Student: The target is a WXG100 family protein from Eubacteriales, or possibly one domain of it: MADIVYRFEEMKTAAAQIEDIAARYKAASETFQKDFADAASGWEGASKDKLSAFVQGPVNEYMGTTVPGIVTALAELIKANAEQMEKADQQIADNIPSQL

The starting binder is this nanobody: EVQLLESGGGEVQPGGSLRLSCAASGFTFSDSAMSWYRQAPGKQREWVSVIYSSGDTEYAESVKGRFTISRDNAKNTLYLQMSSLRAEDTAVYYCAKFVYSGSGSDRFYWGQGTLVTVKP

Backbone model:
Amino acid sequence: MADIVYRFEEMKTAAAQIEDIAARYKAASETFQKDFADAASGWEGASKDKLSAFVQGPVNEYMGTTVPGIVTALAELIKANAEQMEKADQQIADNIPSQL
Amino acid sequence: EVQLLESGGGEVQPGGSLRLSCAASGFTFSDSAMSWYRQAPGKQREWVSVIYSSGDTEYAESVKGRFTISRDNAKNTLYLQMSSLRAEDTAVYYCAKFVYSGSGSDRFYWGQGTLVTVKP
């Protein structure tokens, strides 16, 4: 019983840590976008315009939204599973008599 | 439903200080990374800082050493202590939480924002 309770709490803690990983990836993506924009600020020409559009559009969407979104979804699944398992275990325990 | 309410904005002289607050509800605050963003007139919204559920922090280069992000998990409140304010810090400040929507769209939740004006 105590082992099972610790397993649910460990899963919830792991989910929070995975959400932090998604947020770290998001922060890194923000830093990359700013650093790219700064590095490109003195550059002019059609090549710069096309690269900037690609980096600030599709690359930004993939790194800044898609990847952190997938990692966050995994964390939410882990947390939801842990909460359901804990709830089901408690419902079973509630139906076990302690007296005759 | 996630709800975020920013406050503490106002007018300040260059070199001055302000403390922003963000009251959060509708999610487990202590398990979440929380961020500040800002948007100056006519500019894109820009990332300012993040605090993780672990308590670790990161800052945009433009605010390092001047801004401090913090949280009070008992009060479900995010803070941004701003000091050495400059004209370029004038913006609407938003607190934000990234949420995967489950519908194929990823979303930031953010509040209405609080205006910080650094007067010349």

Where do they meet?

Tutor: All structures and outcomes here are computed predictions, untested by experiment. Numbering is sequential along each chain, with no antibody scheme.

The site is helical. In the binder's CDR1, D31 lies against target A16 and forms a salt bridge with K79. In CDR2, Y52 covers target D20, A23 and R24, while binder S53 and S54 hydrogen bond to D20 and binder D56 pairs with R24. In CDR3, F98 rests on target P68 and G69, Y100 on G69 and A73, and F108 on K26. Framework residues Y37 and W47 meet target E30.

Student: With that as the parent sequence, what do A33->E and S54->I do?

Tutor: They are predicted to weaken binding greatly. Binder A33 grazes target D20 and A23, and S54 makes a backbone hydrogen bond with D20. The candidate has no reliable placement and is dropped. Glutamate may be repelled by D20, or isoleucine may crowd it.

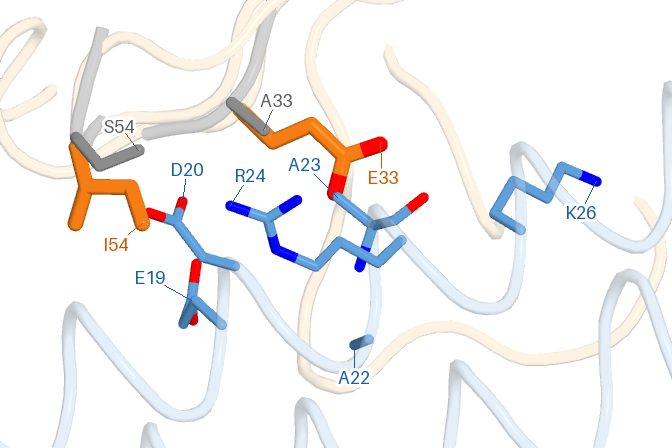
A33->E and S54->I overlaid on the parent pose, with old side chains gray, new ones orange and target residues, including D20 and A23, blue. The close-ups each come from a single predicted structure, whose polar contacts are dashed; the text counts only contacts that most of the models share.

Student: What about Y100->M?

Tutor: Computed binding goes down sharply, so Y100 stays. Its ring lies over target G69 and A73, whereas methionine yields no convincing pose. Such small residues probably leave a shallow surface that suits a broad ring better than a flexible chain.

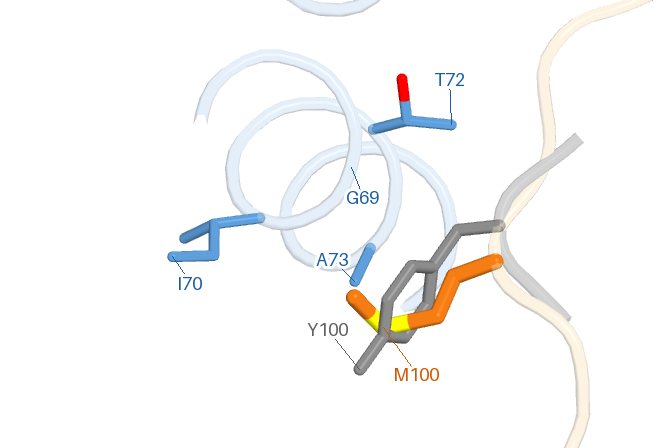
Y100->M beside target G69 and A73.

Student: And S53->G, E58->D and D106->G together?

Tutor: The modelled interaction gets much weaker. Binder S53 hydrogen bonds to target D20, E58 brushes R24 and A27, and D106 has no lasting contact. The candidate finds no dependable pose and is set aside. Losing the serine hydroxyl may matter, but that change is not isolated.

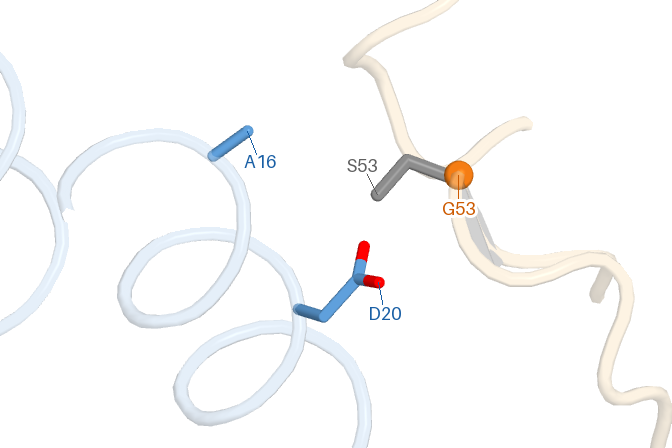
S53->G on the parent pose, near target A16 and D20.

Student: What if S53->G comes with T28->R and E58->R?

Tutor: That is computed to be highly unfavorable, so the parent sequence stands. Binder T28 skims target K79 and E58 skims R24, and afterwards the placement is uncertain. Both arginines would approach positive charges, and glycine may loosen CDR2.

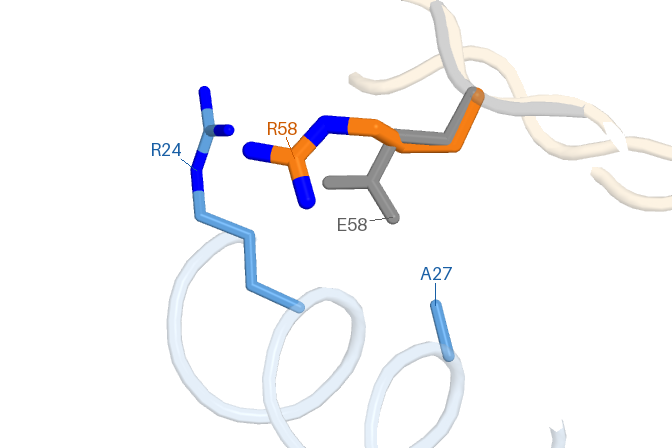
E58->R on the parent pose, near target R24 and A27.

Student: How do D56->Q, F98->L and Y100->H fare?

Tutor: They are predicted to be very harmful and are not kept. They remove the charge facing target R24 and shrink the side chains covering target P68, G69 and A73. No trustworthy pose remains, and any of the three could be responsible.

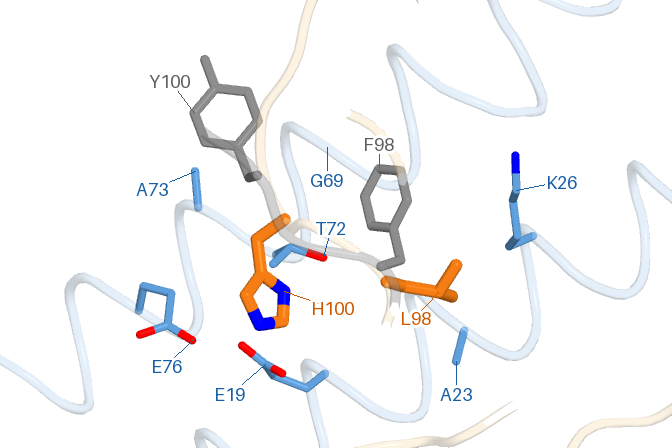
Y100->H and F98->L on the parent pose, near target K26, G69 and A73.

Student: What about D31->G, S53->Y and E58->R?

Tutor: Computed binding falls steeply, leaving the parent sequence unchanged. The binder gives up side chains that bond to target K79 and D20, and brings a positive charge near target R24. Without a credible pose, the cause remains open.

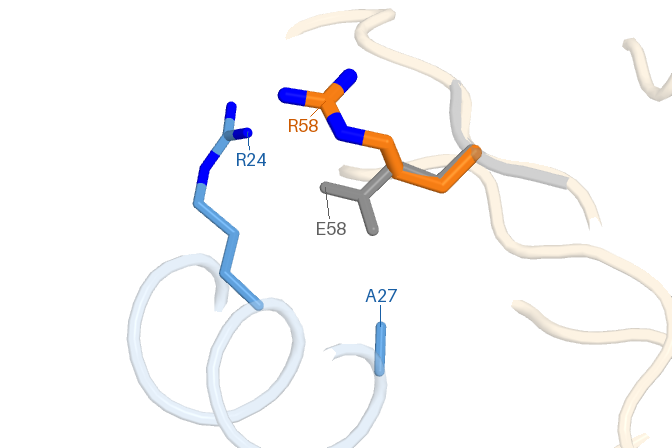
E58->R overlaid on the parent pose, beside target R24 and A27.

Student: And D31->M alone?

Tutor: It is predicted to strengthen binding and enters the parent sequence. Methionine keeps the contact with target A16 and trades the K79 salt bridge for packing against target K12. An exposed salt bridge often contributes little, so covering alanine and lysine's hydrocarbon stem may be worth more.

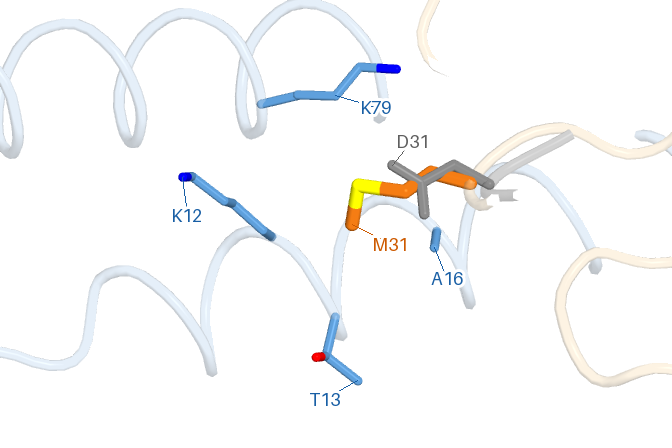
D31->M among target K12, A16 and K79.

Student: What do S53->Y and F108->Q do on that background?

Tutor: The modelled interaction gets stronger, and both carry forward. Binder Y53 loses serine's side-chain hydrogen bond to target D20, keeps the backbone one and leans on A16. Q108 rests on target K26, as phenylalanine does. Elsewhere, binder S54 gains a hydrogen bond to target R24, while the parent's salt bridge from E58 to R24 and its contact from D106 to target T65 disappear. Neither mutation can take sole credit.

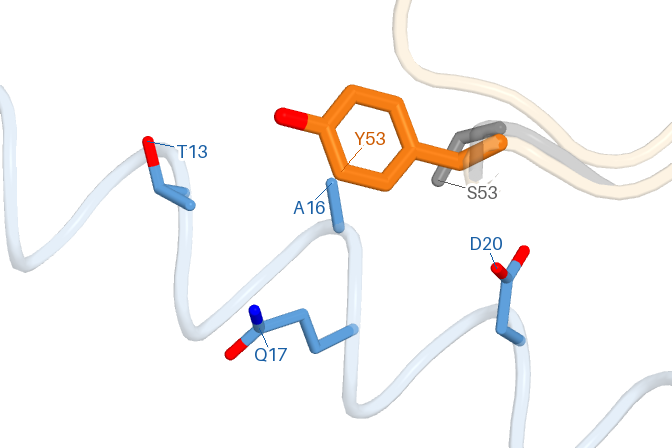
S53->Y beside target A16, Q17 and D20.

Student: What happens with M31->D and Y53->S?

Tutor: Computed binding goes down, so neither is adopted. Binder S53 regains its side-chain bond to target D20, but D31 touches A16 without reaching K12, and binder S54 loses its bond to target R24. Reduced nonpolar contact is a plausible cause.

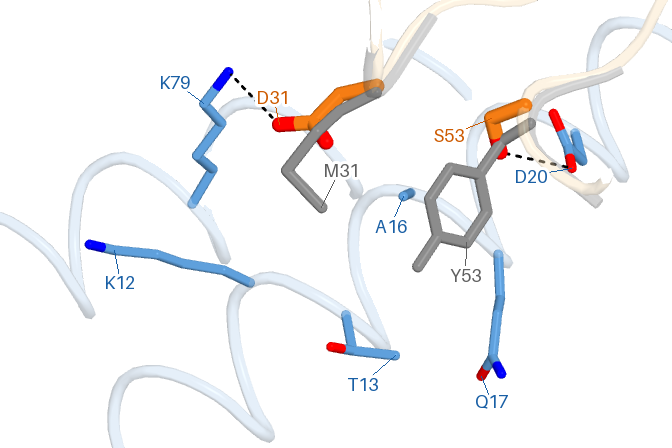
M31->D and Y53->S near target K12, A16 and D20.

Student: And D56->N?

Tutor: It is predicted to weaken binding, so D56 stays. The salt bridge to target R24 gives way to no stable contact, and binder S54 also lets go of R24. Asparagine is about the same size as aspartate, which suggests that the charge matters.

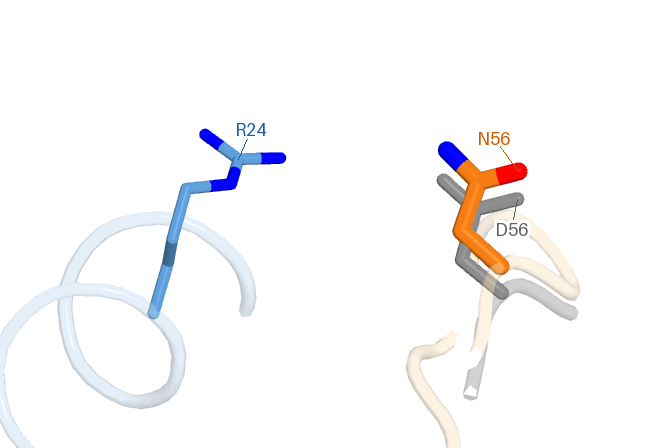
D56->N beside target R24.

Student: What does M31->D do by itself?

Tutor: The modelled interaction gets far weaker, and M31 is retained. Its packing on target K12 and A16 is replaced by an unsettled pose. The penalty is larger than when Y53->S accompanies it, so aspartate here seems less tolerable alongside binder Y53.

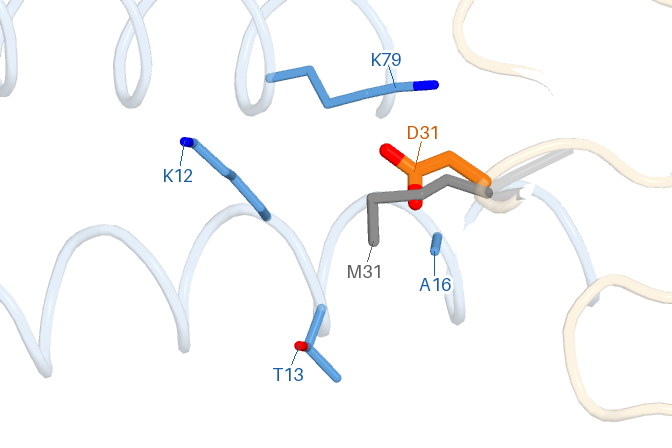
M31->D on the parent pose, near target K12, A16 and K79.

Student: And M31->D with V99->S?

Tutor: That pair is computed to be strongly unfavorable and is discarded. Binder M31 covers target K12 and A16, while V99 only grazes T72 and E76. The candidate cannot be placed reliably. M31->D alone does the same, so this says little about serine.

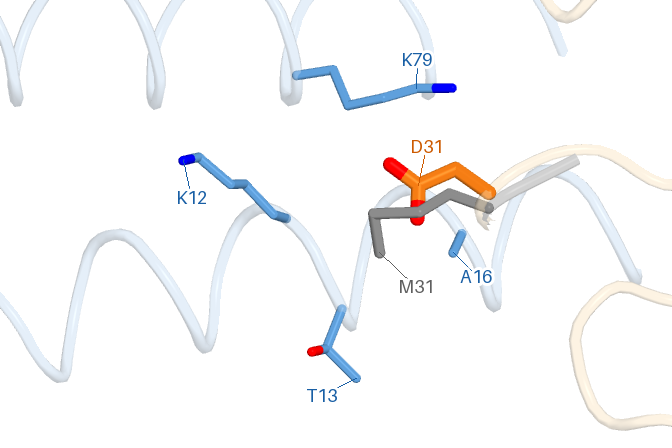
M31->D overlaid on the parent pose, beside target K12 and A16.

Student: How about Y52->F?

Tutor: It is predicted to be harmful, so Y52 remains. Either ring covers target D20, A23 and R24. Binder Y53 even gains contact with target Q17, and binder E58 a salt bridge with R24. The hydroxyl appears useful, but the contacts do not show why.

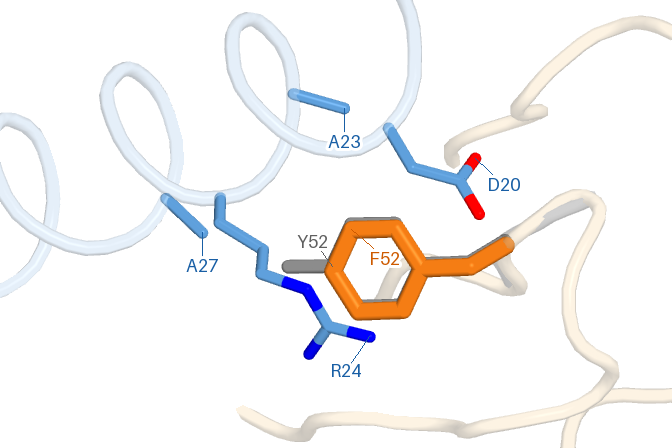
Y52->F against target D20, A23 and R24.

Student: What comes of S32->T, Y52->E and Y100->H?

Tutor: Computed binding drops a long way, and the parent sequence holds. There, binder S32 brushes target E19, Y52 spans D20, A23 and R24, and Y100 rests on A73 with a backbone hydrogen bond to E76. The candidate has no clear pose. Losing both tyrosines and placing an acid near D20 could each contribute.

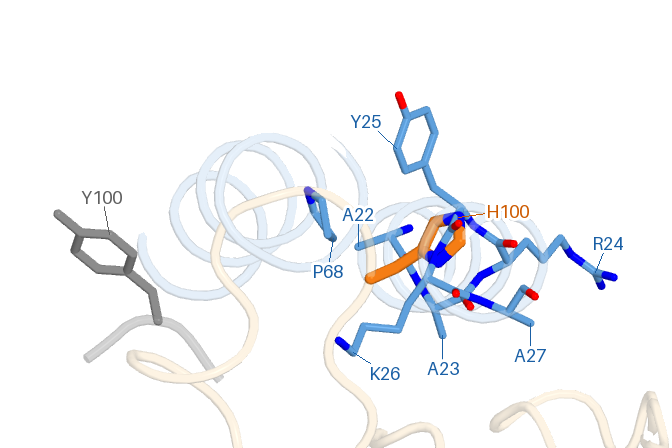
Y100->H on the parent pose, with target A23, K26 and P68.

Student: And D56->Y?

Tutor: It is predicted to weaken binding severely and is rejected. The charge pairing with target R24 is removed, and no dependable pose emerges. Neutral asparagine costs less, so tyrosine's bulk probably adds to the damage.

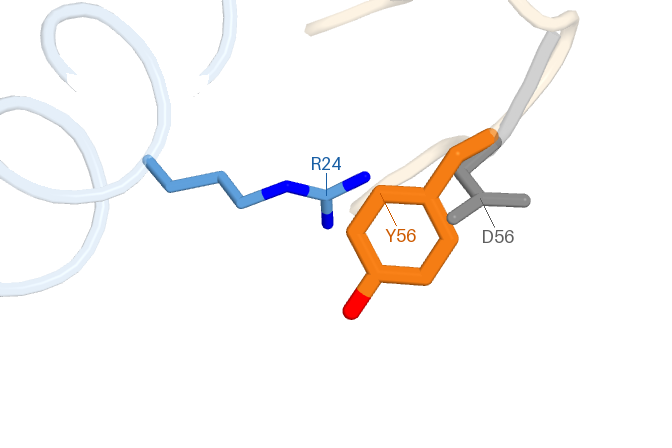
D56->Y on the parent pose, beside target R24.

Student: What about Y53->S, V99->S and S103->G?

Tutor: Computed binding goes up, and all three are kept. Binder S53 exchanges packing on target A16 for its side-chain bond to D20. S99 hydrogen bonds to target E76, which valine hardly reaches, and position 103 has no lasting contact either way. Binder M31 gains contact with target K79, and F98 with T65. Target R24 pairs with binder E58 and loses its bond to S54. The new polar contacts may explain the gain, though no mutation is isolated.

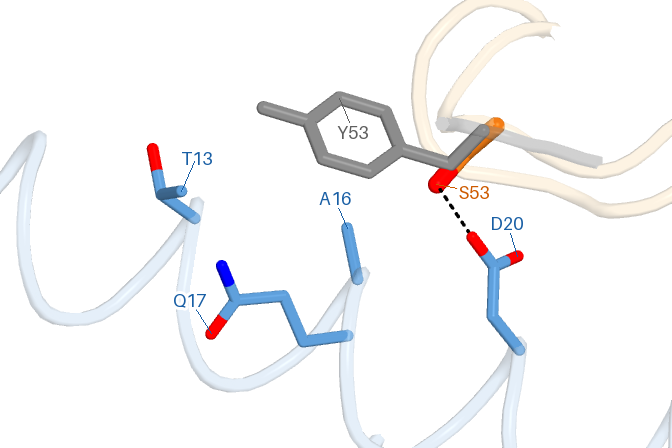
Y53->S beside target A16, Q17 and D20.

Student: Which candidate is best overall?

Tutor: The one just described: EVQLLESGGGEVQPGGSLRLSCAASGFTFSMSAMSWYRQAPGKQREWVSVIYSSGDTEYAESVKGRFTISRDNAKNTLYLQMSSLRAEDTAVYYCAKFSYSGGGSDRQYWGQGTLVTVKP

It differs from the start by D31->M, V99->S, S103->G and F108->Q. Its predicted binding is far stronger, although confidence in the modelled interface is only moderate.

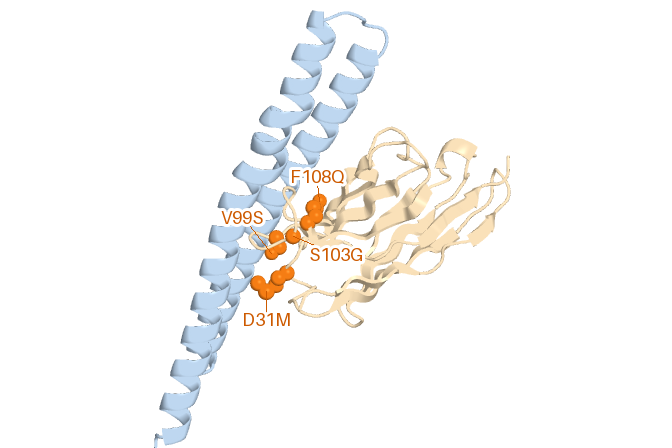
The final complex, with the target pale blue, the binder pale orange and side chains that differ from the start as orange spheres.

Student: So what does this target want from a binder?

Tutor: Single mutations give the clearest guidance. The predictions favor methionine at binder position 31 against target K12 and A16, tyrosine at 52 across D20, A23 and R24, aspartate at 56 facing R24, and tyrosine at 100 over A73.

With less direct support, they favor serines at 53 and 99 as hydrogen bond partners for target D20 and E76, though tyrosine can also fit at 53. The best model also has binder F98 around target P68 and G69, E58 paired with R24, and framework Y37 and W47 on target E30.

They disfavor returning to aspartate at 31, removing the hydroxyl at 52, replacing the ring at 100 with a flexible chain, and putting a neutral residue at 56, especially a bulky one.